The target is ribosomal protein L11 methyltransferase from Desulfosudis oleivorans.

Target sequence: MQWLEAGIVFETEDLFAQTAAELVCNIFYDLGLSGVVTEDPVPVSDHGVRGRVIGYLPVDEALEQTRADLEQMASGLSARHPVRCTLEFTPCDDQDWANAWKDHFFVQKIGRNIVVRPTWRDHVPEPGEVVIDLDPGMAFGTGTHPTTAMCLEMVEKHLAPGTAFLDVGTGSGILMIAAQKLGAKTVWGVDNDGVAVKIAAENLERNGIFAGGNACRIMRADLVTGVDRAFDLVTANILSEVIVALADDVGRVVVPGGLLVCSGIIEPKQAMVEAKLTACGFDIIERKTTDLWVCLVARRTP

Starting minibinder sequence: PKRRPGERWVDVTIPAPGREVHFSVPAEIYRELAREYGLPPLGEEQEEVSFPAPAERARFLLWMFARRATER

In silico complex, binder last:
């Protein structure tokens, strides 16, 4: 989808600048935008300032009407207030947007040997490194978040070669890829979002892993509904309240003595999640916290 | 973006050098992106969150929120 950057440049007297910025922001909000960028006003004369407010518009069938509405509302504001407005429209190139977000993703070393490498970054693997090639796109779990890093560390620590592995809420598929490259015999992932399932499959293919058989499978599912077997290691990097819901049924998919690695838990919710897992037949054997995010390792009791 | 009945929204402010980003999104979308991009966690009943970012990261985050809200 293409986007249009709509700027409202306003000029007014210094004492009116804050009020003018608020009035201009309200033009965008009244058209249904959920957010704006406000630029700090700069002097343009002894007592005059120039500011700018920017909104982003999708390029769709309503665009021409929205542009006309912006012009009319800006003109109306200028008629009622000591503010001059000029509109600027700049197309957002899809390639420029795709490239701009890439500046926030780097090669990251996790645990002992895991390296998460965005597909546009260069890294020559050192001996022993397990490289995960990832194009995060729009999916969840891109590898830079503390919860993803902690889950990767726990998978590296607890996964033995030949392990049957399940990732609940797999998102980008990063934990599935790690498990496969660390020697899991069976790697399954589930997500309730069809977009996530598609992106996970693409990321697996980037790593030479093809889903579709019993050894490697991605499924669209609500939590573990329809998962009809048990696994040695299960990961769930999902929100605290979703982990609580998962806990009622997750024991069915974890072998006796098997492990559940949970993250996506904020520190204030840790005690609640631990209590629920314990009530559902799990013993918490390891805890890690990074920047108020929590990861728990729980063992299913026999 | 259309509000669903009973849906909680959060107001987000991202100060950056020379500019400020403001947006309002469903709390669920904020928490998903907070997990993904390392943003401050959102409390159970918290309706406002503020955190600084470099100017280009702030612009990127607004775009990500706009897309997620539009495509839901």
């Amino acid at each position: 989808m293409q986007w249009l950057e709509a700027g409202i440049v306003f000029e007014t007297e210094d004492l009116f600048a804050q009020t003018a910025a608020e009035l201009v922001c309200n033009i965008f909000y009244d058209l249904g935008l959920s957010g704006v960028v406000t630029e700090d006003p700069v002097p343009v004369s002894d007592h005059g300032v120039r500011g700018r407010v920017i909104g982003y518009l999708p390029v769709d069938e309503a665009l021409e009407q929205t542009r006309a509405d912006l012009e009319q509302m800006a003109s109306g504001l200028s008629a009622r207030h000591p503010v001059r407005c000029t509109l600027e429209f700049t197309p957002c190139d899809d390639q420029d947007w795709a490239n701009a977000w890439k500046d926030h993703f780097f090669v990251q070393k996790i645990g002992r040997n895991i390296v998460v490498r965005p597909t546009w970054r260069d890294h020559v693997p050192e001996p022993g490194e397990v490289v995960i090639d990832l194009d995060p796109g729009m999916a969840f779990g891109t590898g830079t978040h503390p919860t993803t890093a902690m889950c990767l560390e726990m998978v590296e620590k607890h996964l033995a070669p030949g392990t049957a592995f399940l990732d609940v809420g797999t998102g980008s598929g990063i934990l599935m890829i790690a498990a496969q490259k660390l020697g899991a015999k069976t790697v399954w992932g589930v997500d309730n979002d069809g977009v996530a399932v598609k992106i996970a499959a693409e990321n697996l293919e980037r790593n030479g892993i093809f889903a579709g058989g019993n050894a490697c499978r991605i499924m669209r599912a609500d939590l573990v509904t329809g998962v009809d077997r048990a696994f040695d290691l299960v990961t769930a990097n999902i929100l605290s309240e979703v982990i609580v819901a998962l806990a009622d049924d997750v024991g069915r998919v974890v072998v006796p003595g098997g492990l559940l690695v949970c993250s996506g838990i904020i520190e204030p919710k840790q005690a609640m999640v631990e209590a629920k897992l314990t009530a559902c037949g799990f013993d918490i054997i390891e805890r890690k916290t990074t920047d108020l995010w929590v990861c728990l390792v729980a063992r299913r009791t026999p | 973006p259309k509000r669903r009945p009973g849906e909680r929204w959060v107001d987000v402010t991202i100060p950056a050098p020379g500019r400020e980003v403001h947006f309002s999104v469903p709390a669920e979308i904020y928490r998903e992106l907070a997990r993904e991009y390392g943003l401050p966690p959102l409390g159970e009943e918290q309706e406002e969150v503020s955190f600084p970012a470099p100017a280009e990261r702030a612009r990127f985050l607004l775009w990500m929120f706009a897309r997620r809200a539009t495509e839901r």

All structures and binding effects described here are predicted by computation, and none has been measured.

## Round 1

R57F + F60G + W63F alters the binder's second helix, where Arg57 has no stable partner, Phe60 rests on target Trp101 and Trp63 on target Trp97. The combination is predicted to be tolerated, without gain, so the starting design remains the parent sequence.

In a shifted pose, Phe57 meets target Trp97, Trp101 and Phe105, and Phe63 meets target Trp3, Tyr56 and Asp94. Gly60 only grazes target Trp97, so the new aromatic contacts may offset the lost ring.

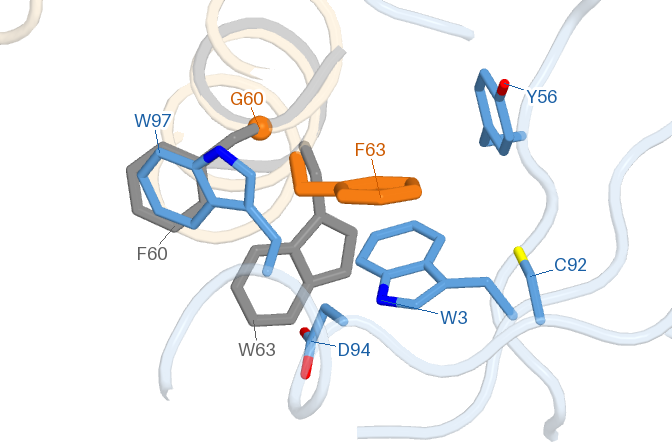
W63F and F60G near target Trp3, Tyr56 and Trp97, with the old binder overlaid on the new pose (old side chains gray, new ones orange, target residues blue). Each close-up shows one of several predicted models, with close polar atoms joined by dashes; some don't hold up in repeat predictions, and the text doesn't count them.

## Round 2

In V21F + E36D + R57S, Val21 of the binder's second strand starts against target Val37, Glu36 of the first helix skims the target's Met138 to Gly141 loop, and Arg57 is unengaged. These mutations are predicted to be damaging.

Phe21 keeps target Val37, Asp36 reaches target Phe140 and Ser57 target His104. However, the binder moves and loses contacts with target Trp3 and Ser34, possibly to accommodate the larger residue at 21.

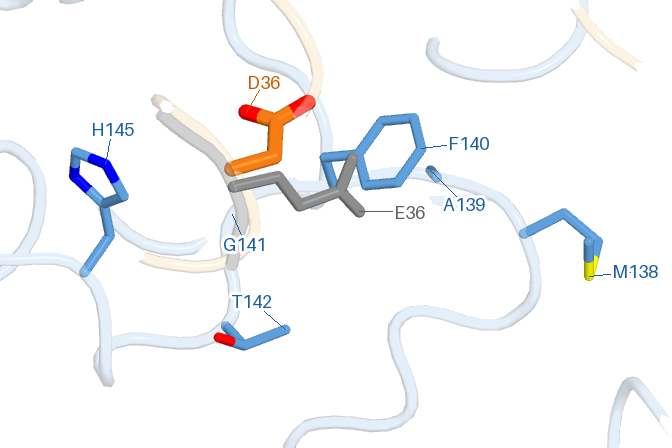
E36D beside target Met138, Ala139, Phe140 and Gly141.

## Round 3

Y37V + L62A shrinks Tyr37, a first-helix residue without a lasting contact, and Leu62, which lies against target Gly35, Val36 and Tyr56 from the second helix. The predicted effect is severely damaging.

The variant cannot be placed reliably on the target. Alanine is probably too short to cover the strand surface that leucine buries, though Y37V may contribute.

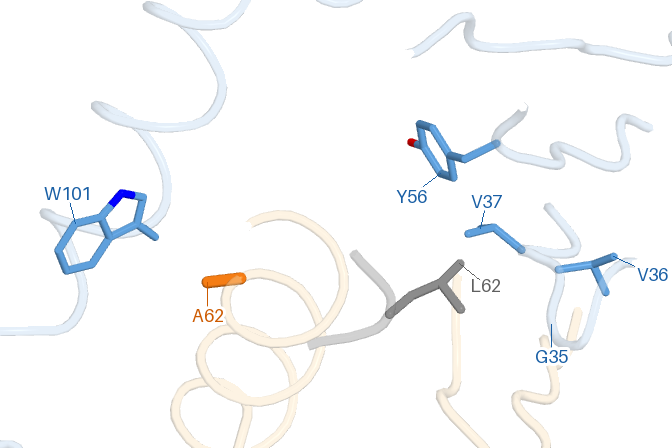
L62A near target Gly35, Val36 and Tyr56, with the variant overlaid on the parent's pose.

## Round 4

R59I + F60I + R68V falls in the second helix. Arg59 hydrogen-bonds to target Tyr56, Phe60 contacts target Trp101, and Arg68 has no regular partner. Together the changes are predicted to be damaging.

None of the new residues engages the target, the pose moves, and binder Ala66 leaves target Trp3. Since Phe60 is removed without net cost in round 1, the lost Arg59 hydrogen bond is a plausible cause.

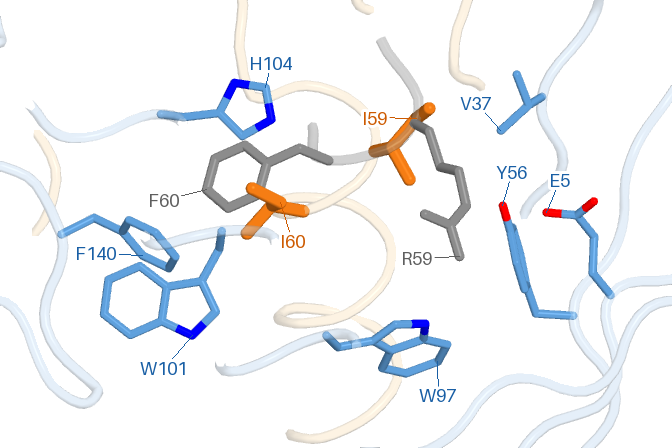
R59I and F60I with target Tyr56, Trp97 and Trp101.

## Round 5

W63L + T70R replaces Trp63, which leans on target Trp97, and Thr70, farther along the second helix and just brushing target Trp3. The pair is predicted to be strongly advantageous and enters the parent sequence.

The pose adjusts, with Leu63 settling among target Trp3, Tyr56, Asp94 and Trp97. Arg70 lies along target Met1 and Pro58 and forms a salt bridge with target Asp60. Leucine may fit this aromatic pocket better than a bulky indole, while arginine adds reach and a complementary charge. Their separate contributions are unknown.

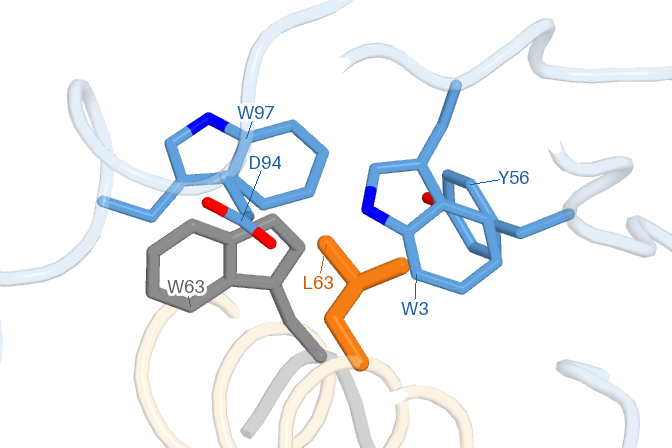
W63L among target Trp3, Tyr56, Asp94 and Trp97.

## Round 6

R19M + A66L spans the second strand and second helix. Arg19 touches target Val37 and forms a salt bridge with target Glu39, but sits near target Arg52; Ala66 contacts target Trp3. This variant is predicted to be advantageous and becomes the parent sequence.

Met19 still lies against target Val37 and Glu39, and Leu66 against target Trp3. Relief of repulsion between the arginines may outweigh the lost salt bridge, and leucine may cover more of the tryptophan ring.

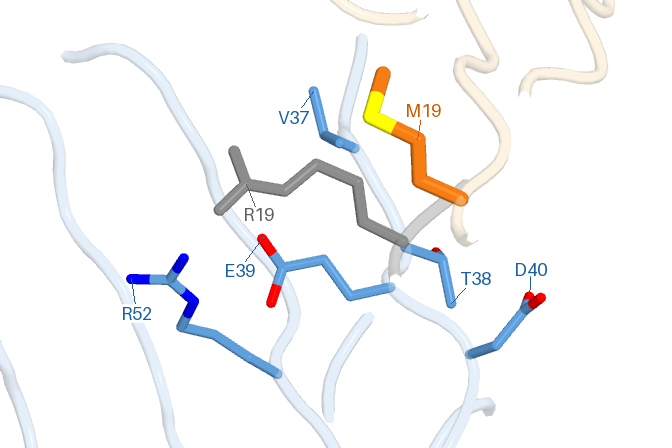
R19M beside target Val37, Glu39 and Arg52.

## Round 7

F23H + L39N + P41V changes residues with only glancing contacts: strand residue Phe23 with target Ser34 and Gly35, loop residue Leu39 with target His145, and Pro41 with target Ile266 and Trp293. The set is predicted to be damaging.

His23 and Val41 remain marginal, and Asn39 finds no partner. As the binder shifts, Leu62 loses target Gly35 and Leu63 loses target Trp3, so the cost may arise indirectly at the second helix.

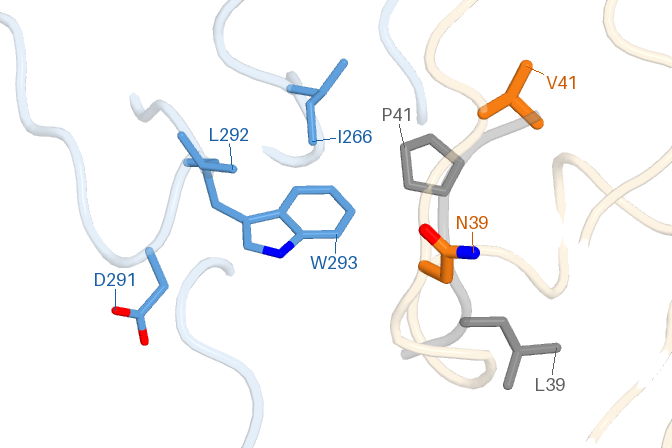
P41V and L39N with target Ile266 and Trp293.

## Round 8

Before E20W + R57S + L63Y, Glu20 pairs its backbone with target Thr38, Arg57 rests on target Trp101, and Leu63 fills the target's Trp3, Tyr56, Asp94 and Trp97 pocket. A damaging effect is predicted.

Trp20 preserves the backbone bond, while Ser57 only skims target Phe140. In the altered pose, Tyr63 keeps the pocket's tryptophans but loses target Tyr56 and Asp94, suggesting that a ring fits less well than leucine.

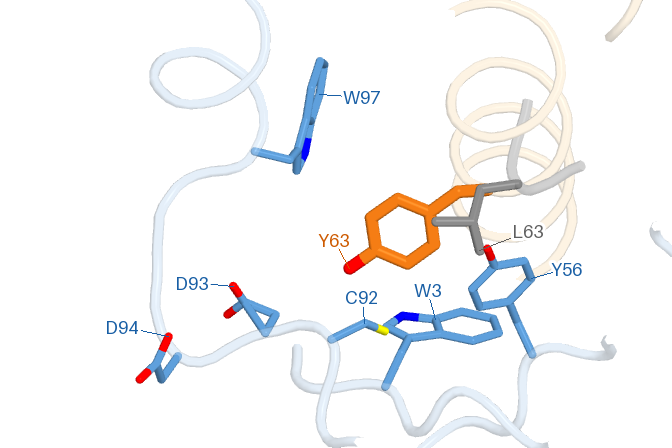
L63Y among target Trp3, Tyr56, Asp94 and Trp97.

## Round 9

G18R + R35M replaces loop residue Gly18, backbone-bonded to target Asp40, and first-helix Arg35, which has no consistent contact. The mutations are predicted to be tolerated but neutral, and are not kept.

Arg18 retains the backbone bond. Met35 hydrogen-bonds through its backbone to target His145 and contacts target Asn237, Leu239, Gly264 and Trp293, while binder Arg57 leaves target Trp101. The contacts do not readily explain the absence of a gain.

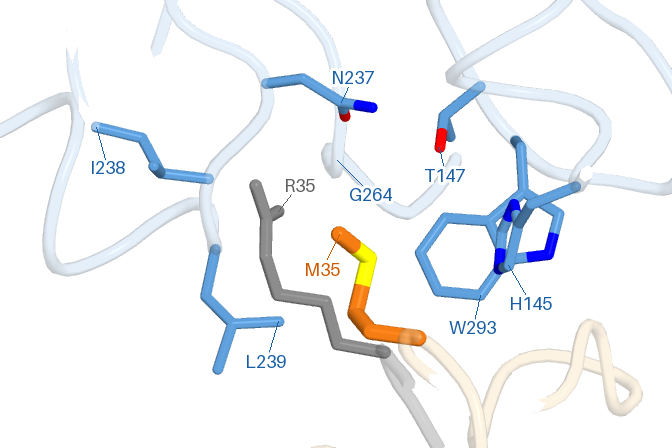
R35M near target His145, Asn237, Leu239 and Trp293.

## Round 10

V21R + R35S + P54Y involves Val21 on target Val37, the unengaged Arg35, and loop residue Pro54 on target His104. It is predicted to be highly damaging.

No dependable binding arrangement emerges. Position 35 accepts a substitution in round 9, so suspicion falls more on placing a long, charged residue against target Val37, or on losing the loop's proline.

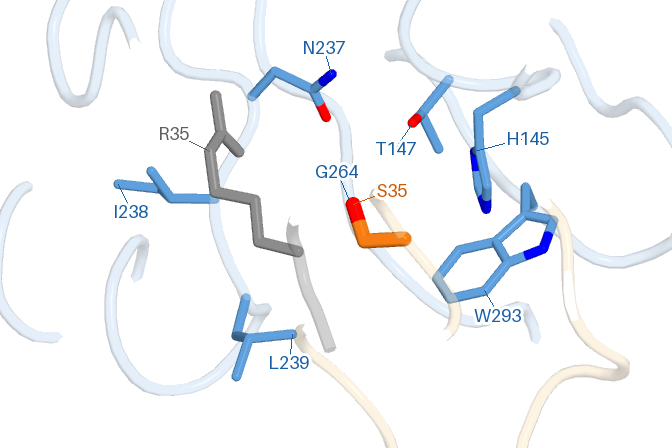
R35S with target His145, Asn237, Leu239 and Trp293.

## Round 11

F60P + L63F acts on Phe60, now against target Ala98 and Trp101, and Leu63 in the target's aromatic pocket. The result is predicted to be damaging.

Pro60 makes no lasting contact, Phe63 lacks leucine's contact with target Tyr56, and binder Met64 loses target Asp94. Proline may distort the second helix, and phenylalanine repeats tyrosine's incomplete fit at 63.

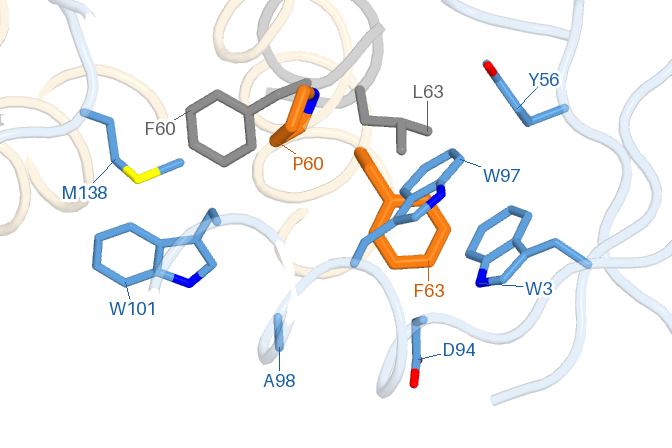
L63F and F60P with target Trp3, Tyr56, Trp97 and Trp101.

## Round 12

R35N + L39A shortens Arg35, still without a partner, and Leu39, which lightly brushes target His145. Both together are predicted to be tolerated, with no net change, and the parent sequence stands.

The binder repositions, pairing the Asn35 backbone with target Ala139 and bringing Ala39 just within reach of target Phe140. Binder Phe51 and Pro52 gain target Trp293, but Arg57 loses target Trp101 and Leu63 loses target Asp94. These exchanges may cancel.

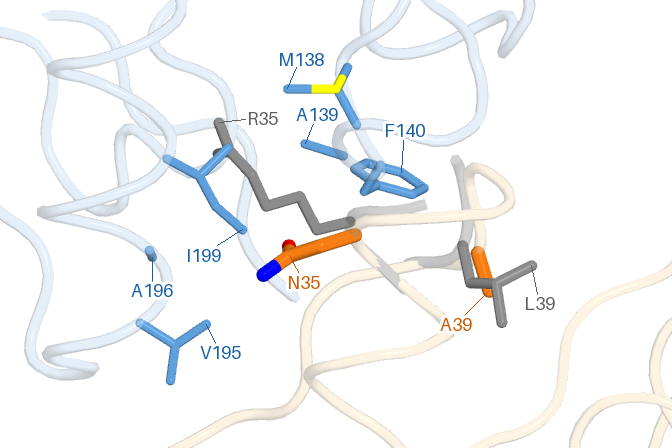
R35N and L39A near target Ala139 and Phe140, with the old binder overlaid on the new pose.

## Round 13

R59G + R67P replaces two second-helix arginines. Arg59 now forms a salt bridge with target Glu39 and touches target Trp97, though close to target Arg52. Arg67 pairs with target Asp94 and touches target Met1. Their replacement is predicted to be damaging.

Gly59 is disengaged, and Pro67 only grazes target Trp3 and Asp94. Lost salt bridges and the poor helix-forming tendency of both new residues are likely reasons.

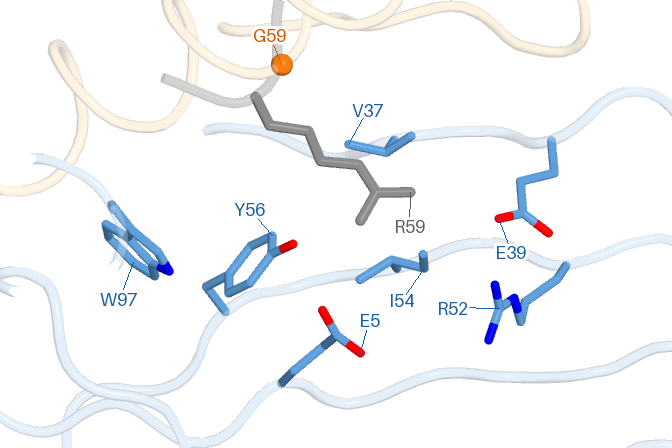
R59G near target Glu39, Arg52 and Trp97.

## Round 14

M19H + V21L + L63D changes Met19 on target Val37 and Glu39, Val21 on target Val37, and Leu63 in the aromatic pocket. The prediction is a severely damaging effect.

The model gives no trustworthy placement. Aspartate at 63 would bury a negative charge beside target Asp94, a likely penalty, although the strand mutations may add to it.

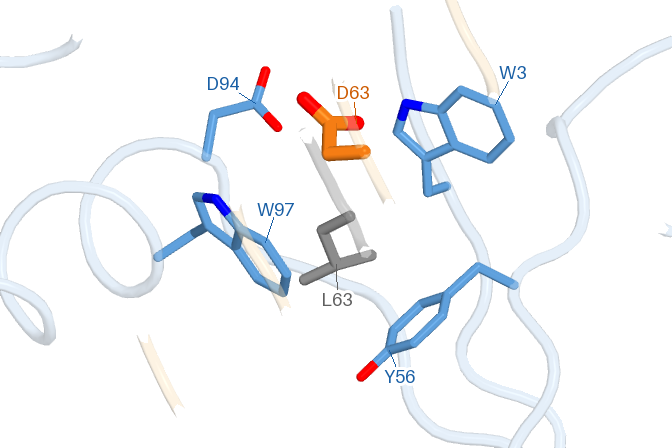
L63D with target Trp3, Tyr56, Asp94 and Trp97.

## Round 15

V21W + G38H enlarges Val21, against target Val37, and loop residue Gly38, in faint contact with target His145. This pair is predicted to be strongly damaging.

Trp21 still touches target Val37, and His38 gains hydrogen bonds and packing with target Phe140 and Gly141. Meanwhile, binder Arg59 loses its salt bridge and Leu62 leaves target Gly35. Crowding at 21 would fit the other substitutions there, but the contacts alone do not explain so large a drop.

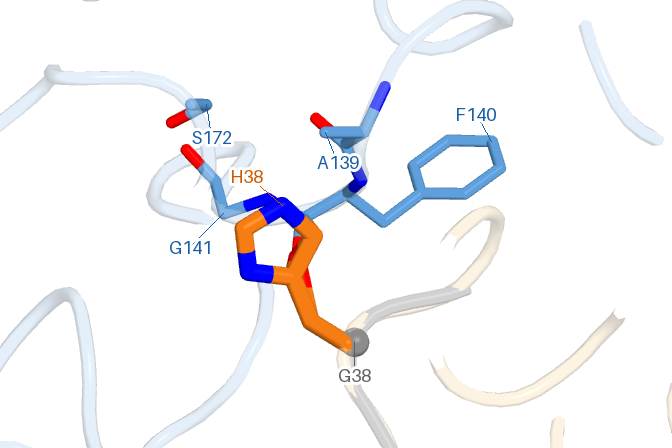
G38H beside target Phe140 and Gly141, with the old binder overlaid on the new pose.

## Round 16

In F23V + P41D + A69L, Phe23 initially skims target Ser34 and Gly35, Pro41 skims target Ile266 and Trp293, and second-helix Ala69 has no stable contact. The mutations are predicted to be advantageous and join the parent sequence.

With a shift in pose, Val23 sits against target Gly35, Asp41 meets target Leu239 and Leu69 brushes target Ser34. Binder Leu66 gains target Ser34 and Tyr56, although Val21 leaves target Val37. A smaller, strand-favoring residue at 23 may let strand and helix seat more closely, but no mutation is tested alone.

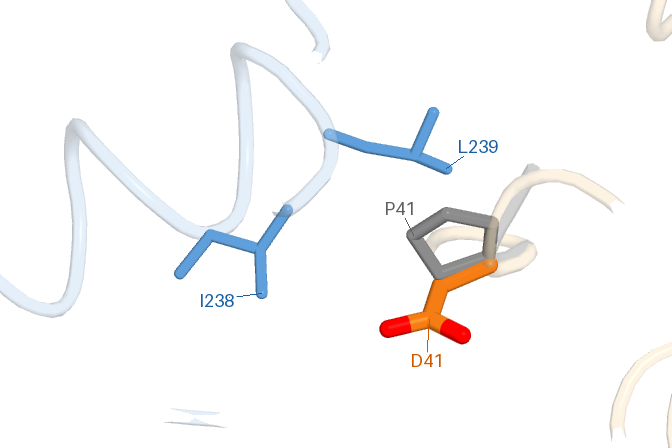
P41D near target Ile238 and Leu239, with the old binder overlaid on the new pose.

## Round 17

H22R + P52D + F60G replaces His22, backbone-paired with target Val36, loop residue Pro52 on target Trp293, and Phe60 on target Trp97 and Ala98. The set is predicted to be tolerated, with no improvement, and is not carried forward.

Arg22 keeps the backbone bond, which needs no particular side chain. Asp52 disengages and Gly60 scarcely reaches target Trp97, suggesting that the lost packing is dispensable.

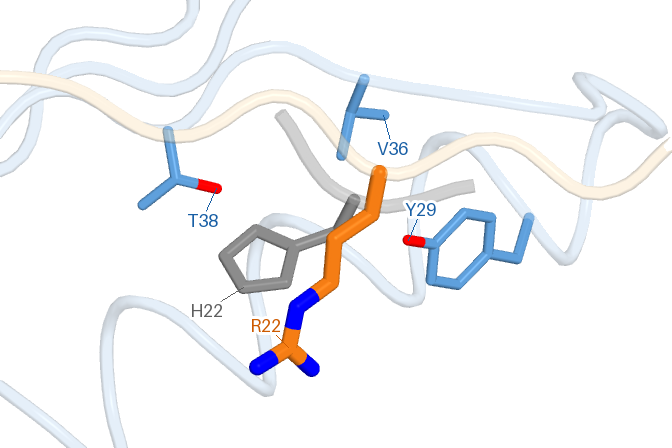
H22R beside target Tyr29, Val36 and Thr38.

## The best design

The round 16 variant ranks highest, with predicted binding far better than the start. It carries R19M + F23V + P41D + W63L + A66L + A69L + T70R.

Final sequence: PKRRPGERWVDVTIPAPGMEVHVSVPAEIYRELAREYGLPDLGEEQEEVSFPAPAERARFLLLMFLRRLRER

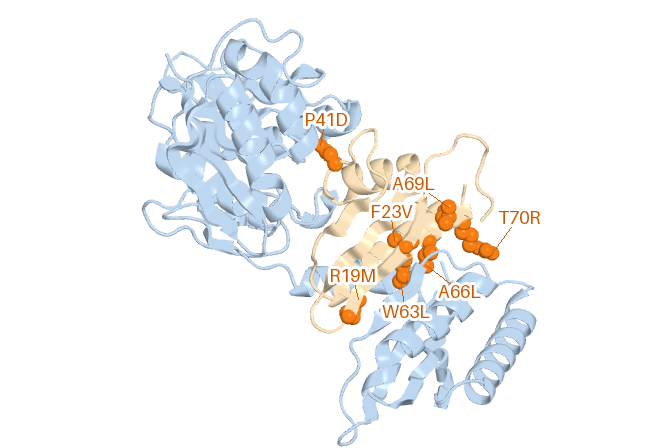
The whole final complex, with the target pale blue, the binder pale orange and side chains that differ from the start as orange spheres.

## What this target wants

The predictions favor an interface carried by the binder's second strand and second helix, though every preference is inferred from grouped mutations. Binder positions 18, 20, 22 and 24 pair through their backbones with target Asp40, Thr38, Val36 and Ser34. Between them, the favored side chains are uncharged methionine at 19, near target Arg52, and compact valines at 21 and 23.

On the helix, the predictions favor leucines at 62, 63 and 66, covering the target's surface around Trp3, Tyr56 and Trp97. Arginines at 59, 67 and 70 border this patch, pairing in the final model with target Glu5, Asp94 and Asp60, respectively. Binder positions 35 and 60 appear more permissive, and added contacts near target Phe140 bring no reliable benefit.

The predictions argue against enlarging position 21, trimming Leu62, placing an aromatic or acidic residue at 63, removing Arg59, or introducing proline into the second helix.